# Fitting an antibody to a BsuPI domain

How does a binder cover exposed hydrophobic side chains while satisfying the charges and backbone groups that lie among them? Burying a leucine is usually favorable, but burying a carboxylate without a partner is costly. That is the problem posed by our target, an intracellular proteinase inhibitor BsuPI domain-containing protein from Bacteroidota. All structures and outcomes here are computed, so experiments might show something different.

The target sequence: MSNESLNIKLLVSSDTLKLSEVADFMIGLNVTNESDSPVYFNISETELYVNDKKNIAWDLAVQNGTIINLKVQPGKSKTVQWPLGDALFEQTGNIRVELRWKETVQRKEITVSK

The starting antibody Fv: VH: QVQLQQSRAELARPGASVKMSCKASGYIFTLYRTQWVKQRPGQALEWIGYIRLPSVRKKNNQKFKDKATLTADKSSSTAYMQLSSLTSDDSAVYYCARDLLAAEYWGQGTTLTVSS VL: DIVLTQSPAILSVTPGDSVSLSCRASQSVWFNVHWYQQRSHESPRLLITYADIQESGIPSRFSGNGSGTDFTLNINSVETEDFGMYFCQQQLRFPWTFGGGTKLEIK

Here is the predicted structure of the unmutated complex.
Amino acid sequence: MSNESLNIKLLVSSDTLKLSEVADFMIGLNVTNESDSPVYFNISETELYVNDKKNIAWDLAVQNGTIINLKVQPGKSKTVQWPLGDALFEQTGNIRVELRWKETVQRKEITVSK
Amino acid sequence: QVQLQQSRAELARPGASVKMSCKASGYIFTLYRTQWVKQRPGQALEWIGYIRLPSVRKKNNQKFKDKATLTADKSSSTAYMQLSSLTSDDSAVYYCARDLLAAEYWGQGTTLTVSS
Amino acid sequence: DIVLTQSPAILSVTPGDSVSLSCRASQSVWFNVHWYQQRSHESPRLLITYADIQESGIPSRFSGNGSGTDFTLNINSVETEDFGMYFCQQQLRFPWTFGGGTKLEIK
């Protein structure tokens, strides 16, 4: 029931960047509540994979301090983004970034050039 | 427990350079940025820049690009900031902080006094 | 540069009062505002991240709200240890910037 009421979107600030500009890269989530009542989204249940490897910096970001739930009012959205590009991209190439939450999988492909 | 231990207070003359340190413990140094912040007495905080290892990543506030040089040593988990061509305007407390989302943990500060 | 304007500059209160501190950004920073406390002669301490997320170990009397350009730090029932400086910060756009601060002082 609660899973059907939430629409989760992986957000990236760009699908291309130079390796020297990775610090400007923002990554995060948009969570939309499609139901009639407030819903809490537990962001710590998400995982991020970069070229099929689980990203530790994402895990640390979503478990920071008392971050456990995002309250989303009926019919509204909430967006969180973090400047994690310097922890995601170490090499040039076509980098697959994949957000996983329960059965939901969202992918973005980021082209990183010199 | 997370700790950032900063080097002792510095007294310098105009035109000199100083190098401060920020030794991290209680966490994996390469997973986080170390940012540096300036605060003159009674003034607001001013962001200088950050450094992250192991692929050295830096960002500097343009205001400080010719003033502050950020380096770090992975083996000692220590970040450094060198301030060059010192003037009395450089007299301040300088903080390092561990950063992932925000400045989560702060060092105790290093006081720099520049006097003729 | 994104300018963060904090108001009031000085807020004089009696312990037990509830107060709100304002931070206004010169352009949208979405939710990317963080609040720090700095007591006299101490390092800053992170209170609130991403506008409304309380850091671990921070008393529940501190709360935040806002998005876009207008942000508020609330302190319910001010205690004597709460007096000091409060700064907001954005980390959305380089250079990262702090507000000028609000001094919370005893009336």

H: and L: mark the binder's heavy and light chains, and residues without a prefix belong to the target. Numbering runs sequentially along each chain. Each design is built from, and compared with, the best so far, which we call the working design.

## Around Asp86 and the neighboring strand

H:Tyr32 rests against Leu60, while H:Arg33 forms a salt bridge with Asp86 and a hydrogen bond to the Pro83 backbone. Will H:Tyr32Trp/H:Arg33Val let the binder engage the target more strongly?

No, far less strongly, by prediction, and no reliable bound arrangement emerges. Valine cannot replace the arginine's polar bonds, a plausible cause, though the bulkier tryptophan may contribute.

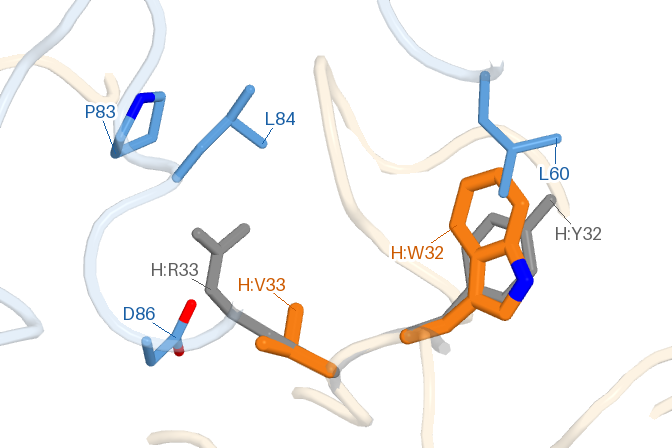
H:Tyr32Trp/H:Arg33Val overlaid on the earlier pose near Leu60, Pro83 and Asp86, with old side chains gray, new ones orange and target residues blue. Here and below, any dashes link polar atoms that lie close in one sampled model; some don't hold up in repeat predictions, and the text doesn't count them.

H:Tyr50 hydrogen-bonds to Asp86, and L:Tyr50 lies against Gln81 and Trp82, bonding to the Gln81 backbone. Does H:Tyr50Arg/L:Tyr50Arg give better affinity than the working design has?

No, predicted affinity is much poorer, and the binder cannot be placed with confidence. Two new charges may be hard to accommodate where rings sat.

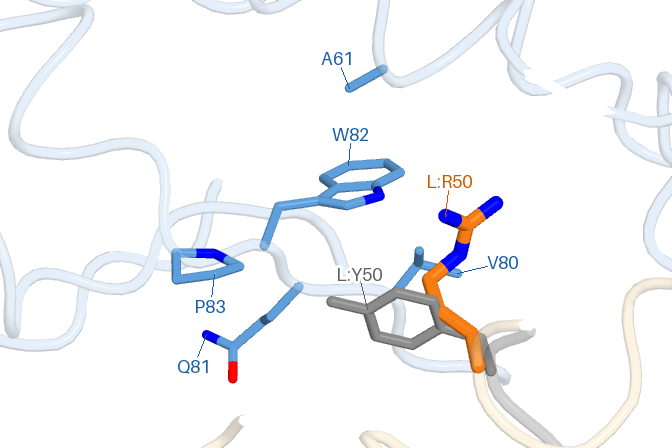
L:Tyr50Arg near Gln81, Trp82 and Pro83.

H:Arg52 touches Asp86 and Ala87 and bonds to the Asp86 backbone, while L:Trp30 covers Thr79 and Gln81. Is H:Arg52Leu/L:Trp30Tyr likely to make the binder stickier?

No, it is predicted to be far less sticky. With no trustworthy pose, the contacts cannot tell us which substitution is responsible.

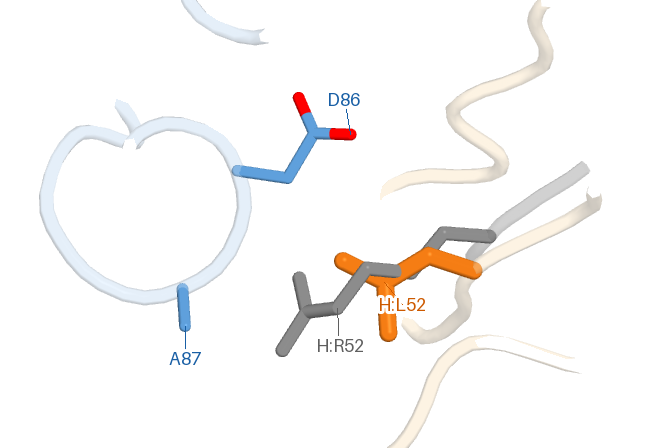
H:Arg52Leu beside Asp86 and Ala87.

Return to L:Tyr50, on Gln81 and Trp82. Is L:Tyr50Arg alone expected to increase affinity?

No, little change is expected. The binder shifts, leaving the arginine grazing Leu60, Ala61, Asn64 and Gly65. H:Leu31 and H:Tyr32 lose their packing, perhaps offset by gains such as a salt bridge from H:Arg52 to Asp86. The earlier double arginine result therefore seems to reflect H:Tyr50Arg or the combination. We still hold the starting design.

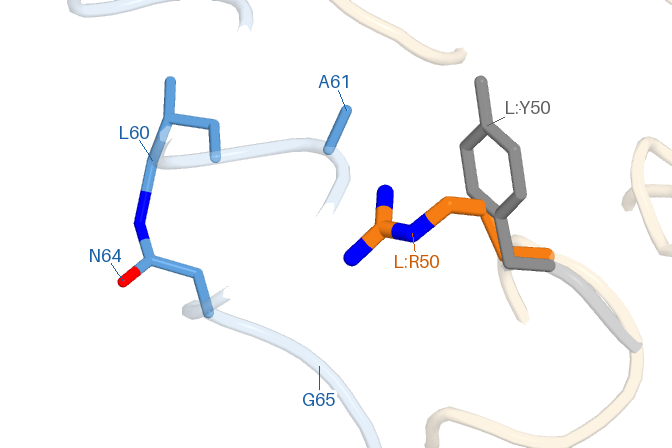
L:Tyr50Arg near Leu60, Ala61, Asn64 and Gly65, with the old binder overlaid on the new pose.

## The Leu60 helix and the Pro83 backbone

H:Leu31 sits against Ile56 and Leu60 on a target helix. Does H:Leu31Tyr hurt or help binding?

It helps, in the prediction, and this becomes the working design. Tyrosine meets the same two residues, so its broader ring probably covers their hydrophobic surface more fully.

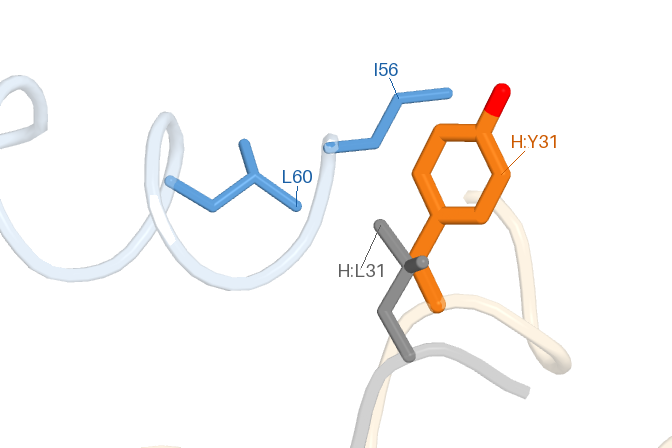
H:Leu31Tyr beside Ile56 and Leu60.

H:Arg33 still holds Pro83 and Asp86, and L:Trp30 still covers Thr79 and Gln81. Is the H:Arg33Lys/L:Trp30Arg variant a stronger binder?

No, it is modelled as much weaker. Lysine hardly reaches Pro83 or Asp86, and the new arginine only brushes Met26. Keeping a positive charge does not preserve the bonds of H:Arg33 here, though losing the tryptophan ring may matter too.

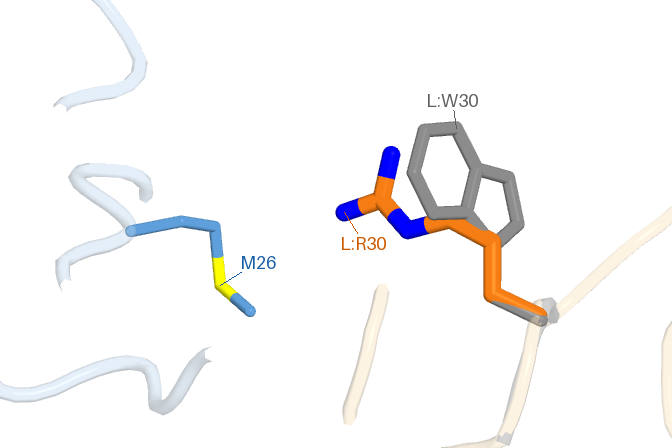
L:Trp30Arg near Met26, with the old binder overlaid on the new pose.

Now change only the arginine that links Pro83 and Asp86. Will H:Arg33Ile let the binder engage more strongly?

No, predicted engagement is far weaker, with no dependable pose. This isolates the position and suggests that its salt bridge and backbone hydrogen bond anchor the interface.

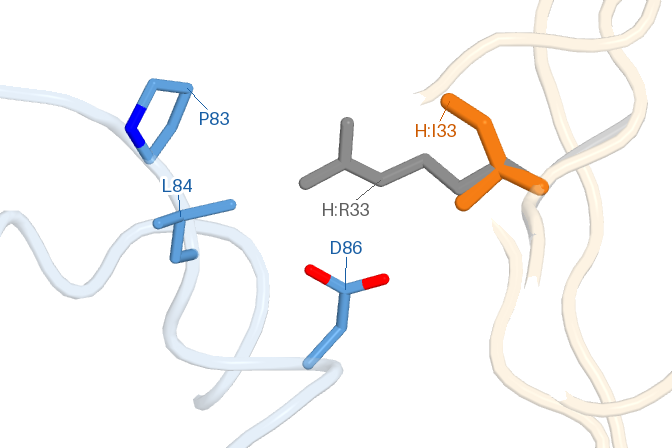
H:Arg33Ile overlaid on the earlier pose near Pro83, Leu84 and Asp86.

## The light chain loops

In the working design, L:Phe31 contacts Lys78, and L:Leu92 contacts Met26 and Gln81. Does L:Phe31Leu/L:Leu92Asn give better affinity?

No, computed affinity is about equal, and the pair is not kept. The new leucine reaches both Lys78 and Val80, whereas asparagine scarcely meets Met26 and Gln81. A gain and a loss may cancel, or both may be small.

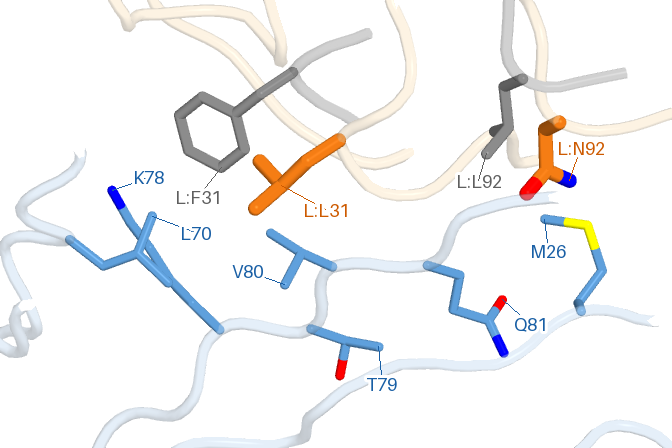
L:Phe31Leu/L:Leu92Asn with Met26, Lys78, Val80 and Gln81.

L:Asp52 has no stable target partner at this stage, and L:Phe94 leans on Pro83. Is L:Asp52Glu/L:Phe94Trp likely to make the binder stickier?

Yes, much stickier by prediction, and both substitutions join the working design. Glutamate, one carbon longer, forms a salt bridge with Lys78. Tryptophan keeps the Pro83 contact and adds a hydrogen bond to the Ala23 backbone, which a phenylalanine ring cannot donate. Elsewhere, H:Glu104 gains hydrogen bonds to Thr66. Either substitution could supply most of the benefit.

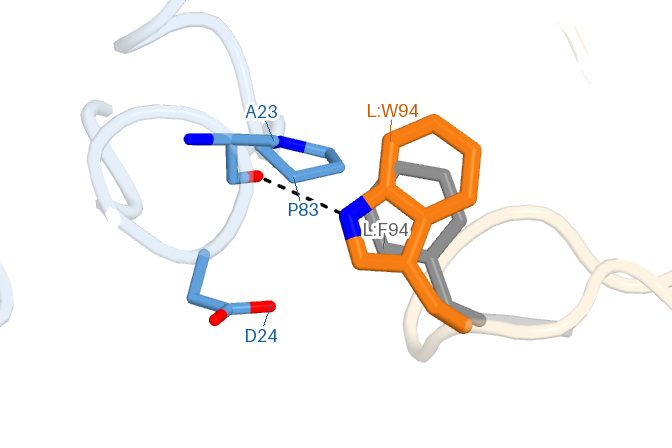
L:Phe94Trp among Ala23, Asp24 and Pro83.

With H:Tyr31 on Ile56 and Leu60, and L:Trp94 on Ala23 and Pro83, is H:Tyr31Leu/L:Trp94Asn expected to increase affinity?

No, a large decrease is expected. Leucine retains the helix contacts, but asparagine finds no lasting partner, and the H:Glu104 bonds to Thr66 disappear. Undoing the helpful tyrosine and uncovering Pro83 probably both cost something.

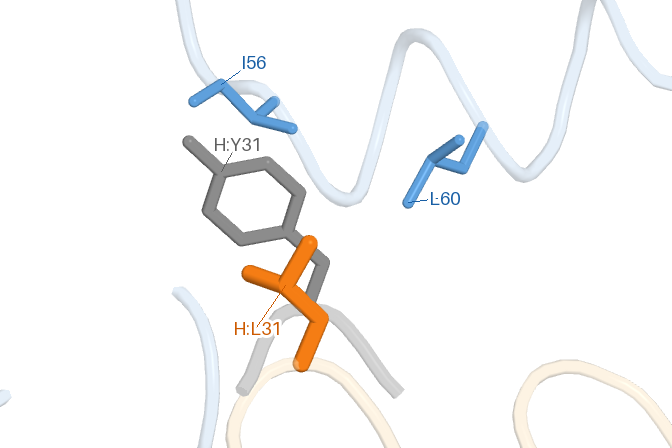
H:Tyr31Leu beside Ile56 and Leu60.

## Trp82, Leu60 and the Thr66 loop

L:Tyr50 now nestles against Ile68 and Trp82 and hydrogen-bonds to the latter. Does L:Tyr50Phe hurt or help?

Neither, according to the prediction, so tyrosine stays. Phenylalanine lies against Val80 and Trp82 without the hydrogen bond, which suggests that the hydroxyl is dispensable.

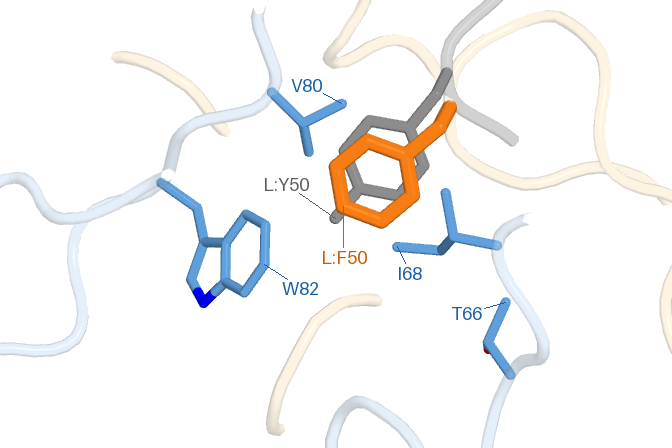
L:Tyr50Phe with Thr66, Ile68, Val80 and Trp82.

H:Tyr32 touches Leu60, and L:Leu92 touches Met26 and Gln81. Is the H:Tyr32Met/L:Leu92Ala variant a stronger binder?

No, it is computed to be about equivalent, and we set it aside. Both new side chains make only marginal contact, while H:Ile28 picks up Leu60 and H:Tyr31 reaches Ala57. Neighbors may be compensating.

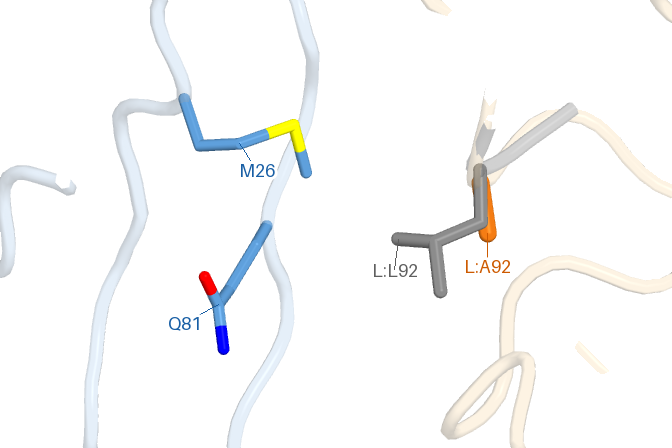
L:Leu92Ala near Met26 and Gln81.

Take H:Tyr32 on Leu60 again, together with L:Tyr50 on Ile68 and Trp82. Will H:Tyr32Ile/L:Tyr50Ser let the binder engage more strongly?

No, far less strongly in the model. The pose shifts, and although isoleucine still meets Leu60, serine merely skims Thr79. Since phenylalanine and arginine are each tolerated at L:50, lost bulk is a reasonable suspect, but the isoleucine cannot be cleared.

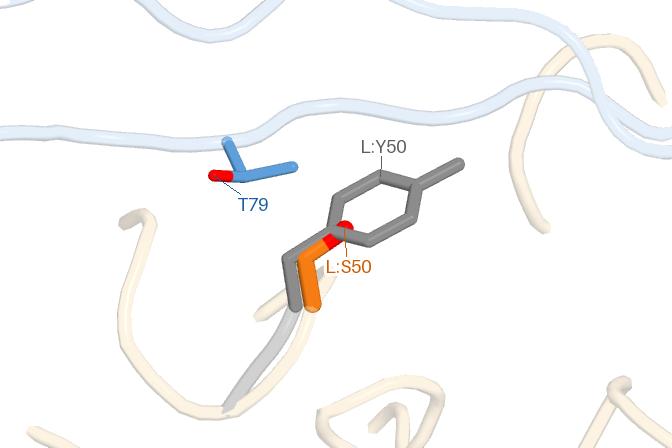
L:Tyr50Ser near Thr79, with the old binder overlaid on the new pose.

H:Glu104 hydrogen-bonds to both the backbone and side chain of Thr66. Does H:Glu104Ile give better affinity?

No, predicted affinity is about the same, and glutamate remains. Isoleucine settles against Gly65. Hydrogen bonds must repay the cost of stripping water from their partners, so these may bring little net benefit over simple packing.

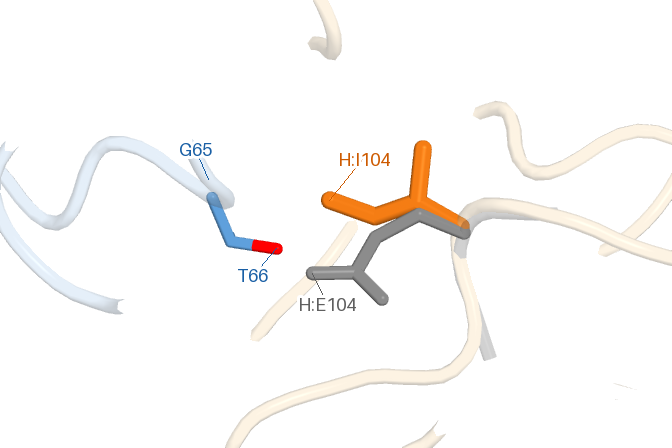
H:Glu104Ile beside Gly65 and Thr66.

## From Ala87 back to Lys78

H:Arg33 bonds to Pro83 and Asp86, while H:Ala102 only grazes Thr66. Is H:Arg33Phe/H:Ala102Pro likely to make the binder stickier?

No, it is predicted to be much less sticky. Phenylalanine presses against Asp86 and Ala87 without answering the carboxylate's charge, and proline hardly reaches Asn64. The loss fits every other replacement of H:Arg33, although proline could also distort its loop.

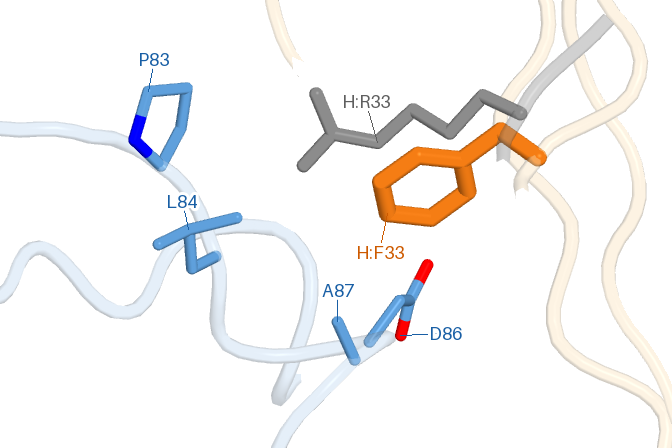
H:Arg33Phe with Pro83, Leu84, Asp86 and Ala87.

H:Leu100 sits among Ala57, Ala61 and Leu84, and L:Leu92 lies on Met26 and Gln81. Is H:Leu100Ser/L:Leu92Ile expected to increase affinity?

No, a decrease is expected. Isoleucine keeps both partners, but serine makes only faint contact with Ala61 and Leu84. A small polar residue leaving this hydrophobic patch unfilled is the likelier cause.

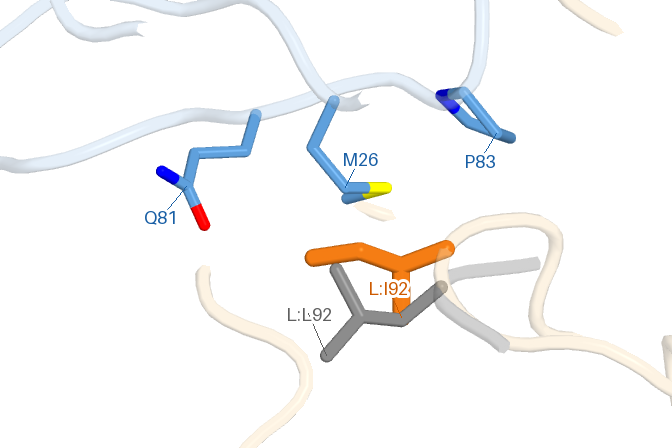
L:Leu92Ile near Met26, Gln81 and Pro83.

H:Arg52 lies across Asp86 and Ala87, and H:Leu100 occupies the patch we just met. Does H:Arg52His/H:Leu100Ser hurt or help?

It hurts predicted binding greatly, leaving no credible pose. Serine at H:100 again accompanies a loss. The larger drop may reflect the histidine, but we have no contacts to confirm that.

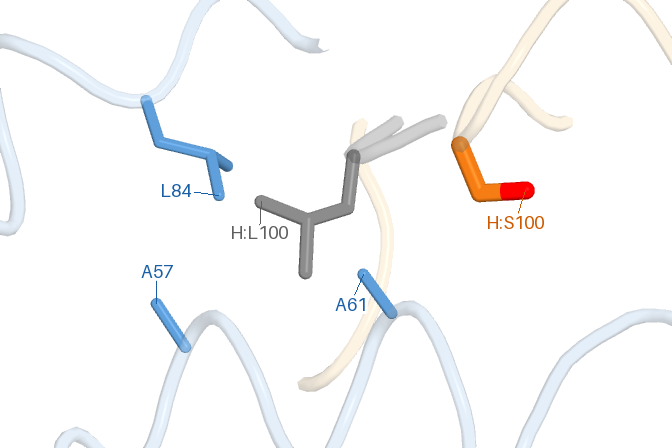
H:Leu100Ser near Ala57, Ala61 and Leu84.

H:Arg52 rests on Asp86 and Ala87, while L:Phe31 now only brushes Thr79. Is the H:Arg52Leu/L:Phe31Leu variant a stronger binder than the working design?

Yes, it is modelled as stronger, and both substitutions are kept. H:Leu52 preserves the packing on Asp86 and Ala87, and L:Leu31 reaches Lys78 and Val80, perhaps fitting the strand better than the ring does. Neither is tested alone, so we cannot divide the credit. The result also casts suspicion on L:Trp30Tyr in the earlier pairing with H:Arg52Leu, though the surrounding sequence has since changed.

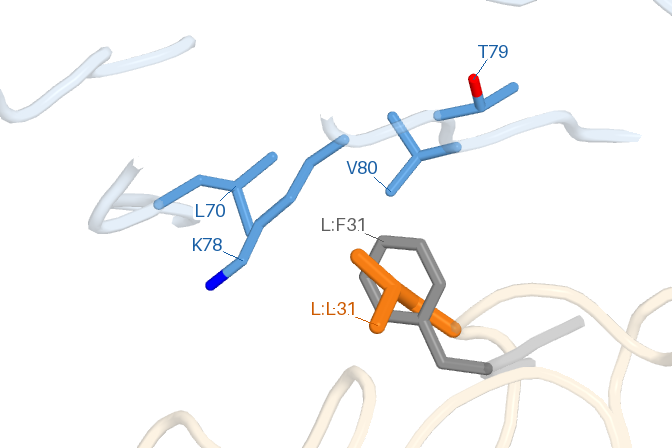
L:Phe31Leu with Leu70, Lys78, Thr79 and Val80.

## The whole interface

This working design is the best overall, with a confidently modelled interface and far better predicted binding than the start. It carries H:Leu31Tyr/H:Arg52Leu/L:Phe31Leu/L:Asp52Glu/L:Phe94Trp.

Its sequence: VH: QVQLQQSRAELARPGASVKMSCKASGYIFTYYRTQWVKQRPGQALEWIGYILLPSVRKKNNQKFKDKATLTADKSSSTAYMQLSSLTSDDSAVYYCARDLLAAEYWGQGTTLTVSS VL: DIVLTQSPAILSVTPGDSVSLSCRASQSVWLNVHWYQQRSHESPRLLITYAEIQESGIPSRFSGNGSGTDFTLNINSVETEDFGMYFCQQQLRWPWTFGGGTKLEIK

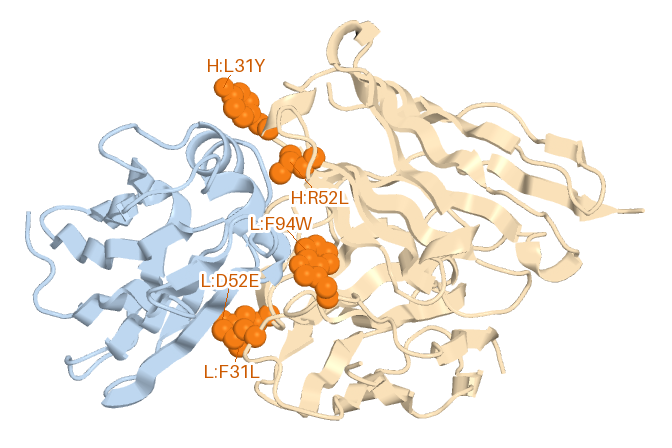
The final complex, with the target pale blue, the binder pale orange and side chains that differ from the start shown as orange spheres.

What, then, does this target want? Most clearly, the predictions favor arginine at H:33, pairing with Asp86 and the Pro83 backbone, with H:Tyr50 also bonding to Asp86. Around that polar center they favor hydrophobic cover: tyrosine at H:31 over Ile56 and Leu60, and probably leucine at H:100 against Ala57, Ala61 and Leu84.

On the evidence of paired substitutions, they also favor glutamate at L:52 reaching Lys78 together with tryptophan at L:94 spanning Ala23 and Pro83, and leucines at H:52 and L:31. L:Trp30 seems worth keeping, since both designs that replace it fare much worse. There is more freedom at H:32, H:104 and L:92, and L:50 can do without its hydroxyl.

Above all, the predictions argue against replacing H:Arg33. More tentatively, they warn against arginine at H:50 and against small polar side chains at H:100, L:50 or L:94, where larger ones cover the target's hydrophobic surface.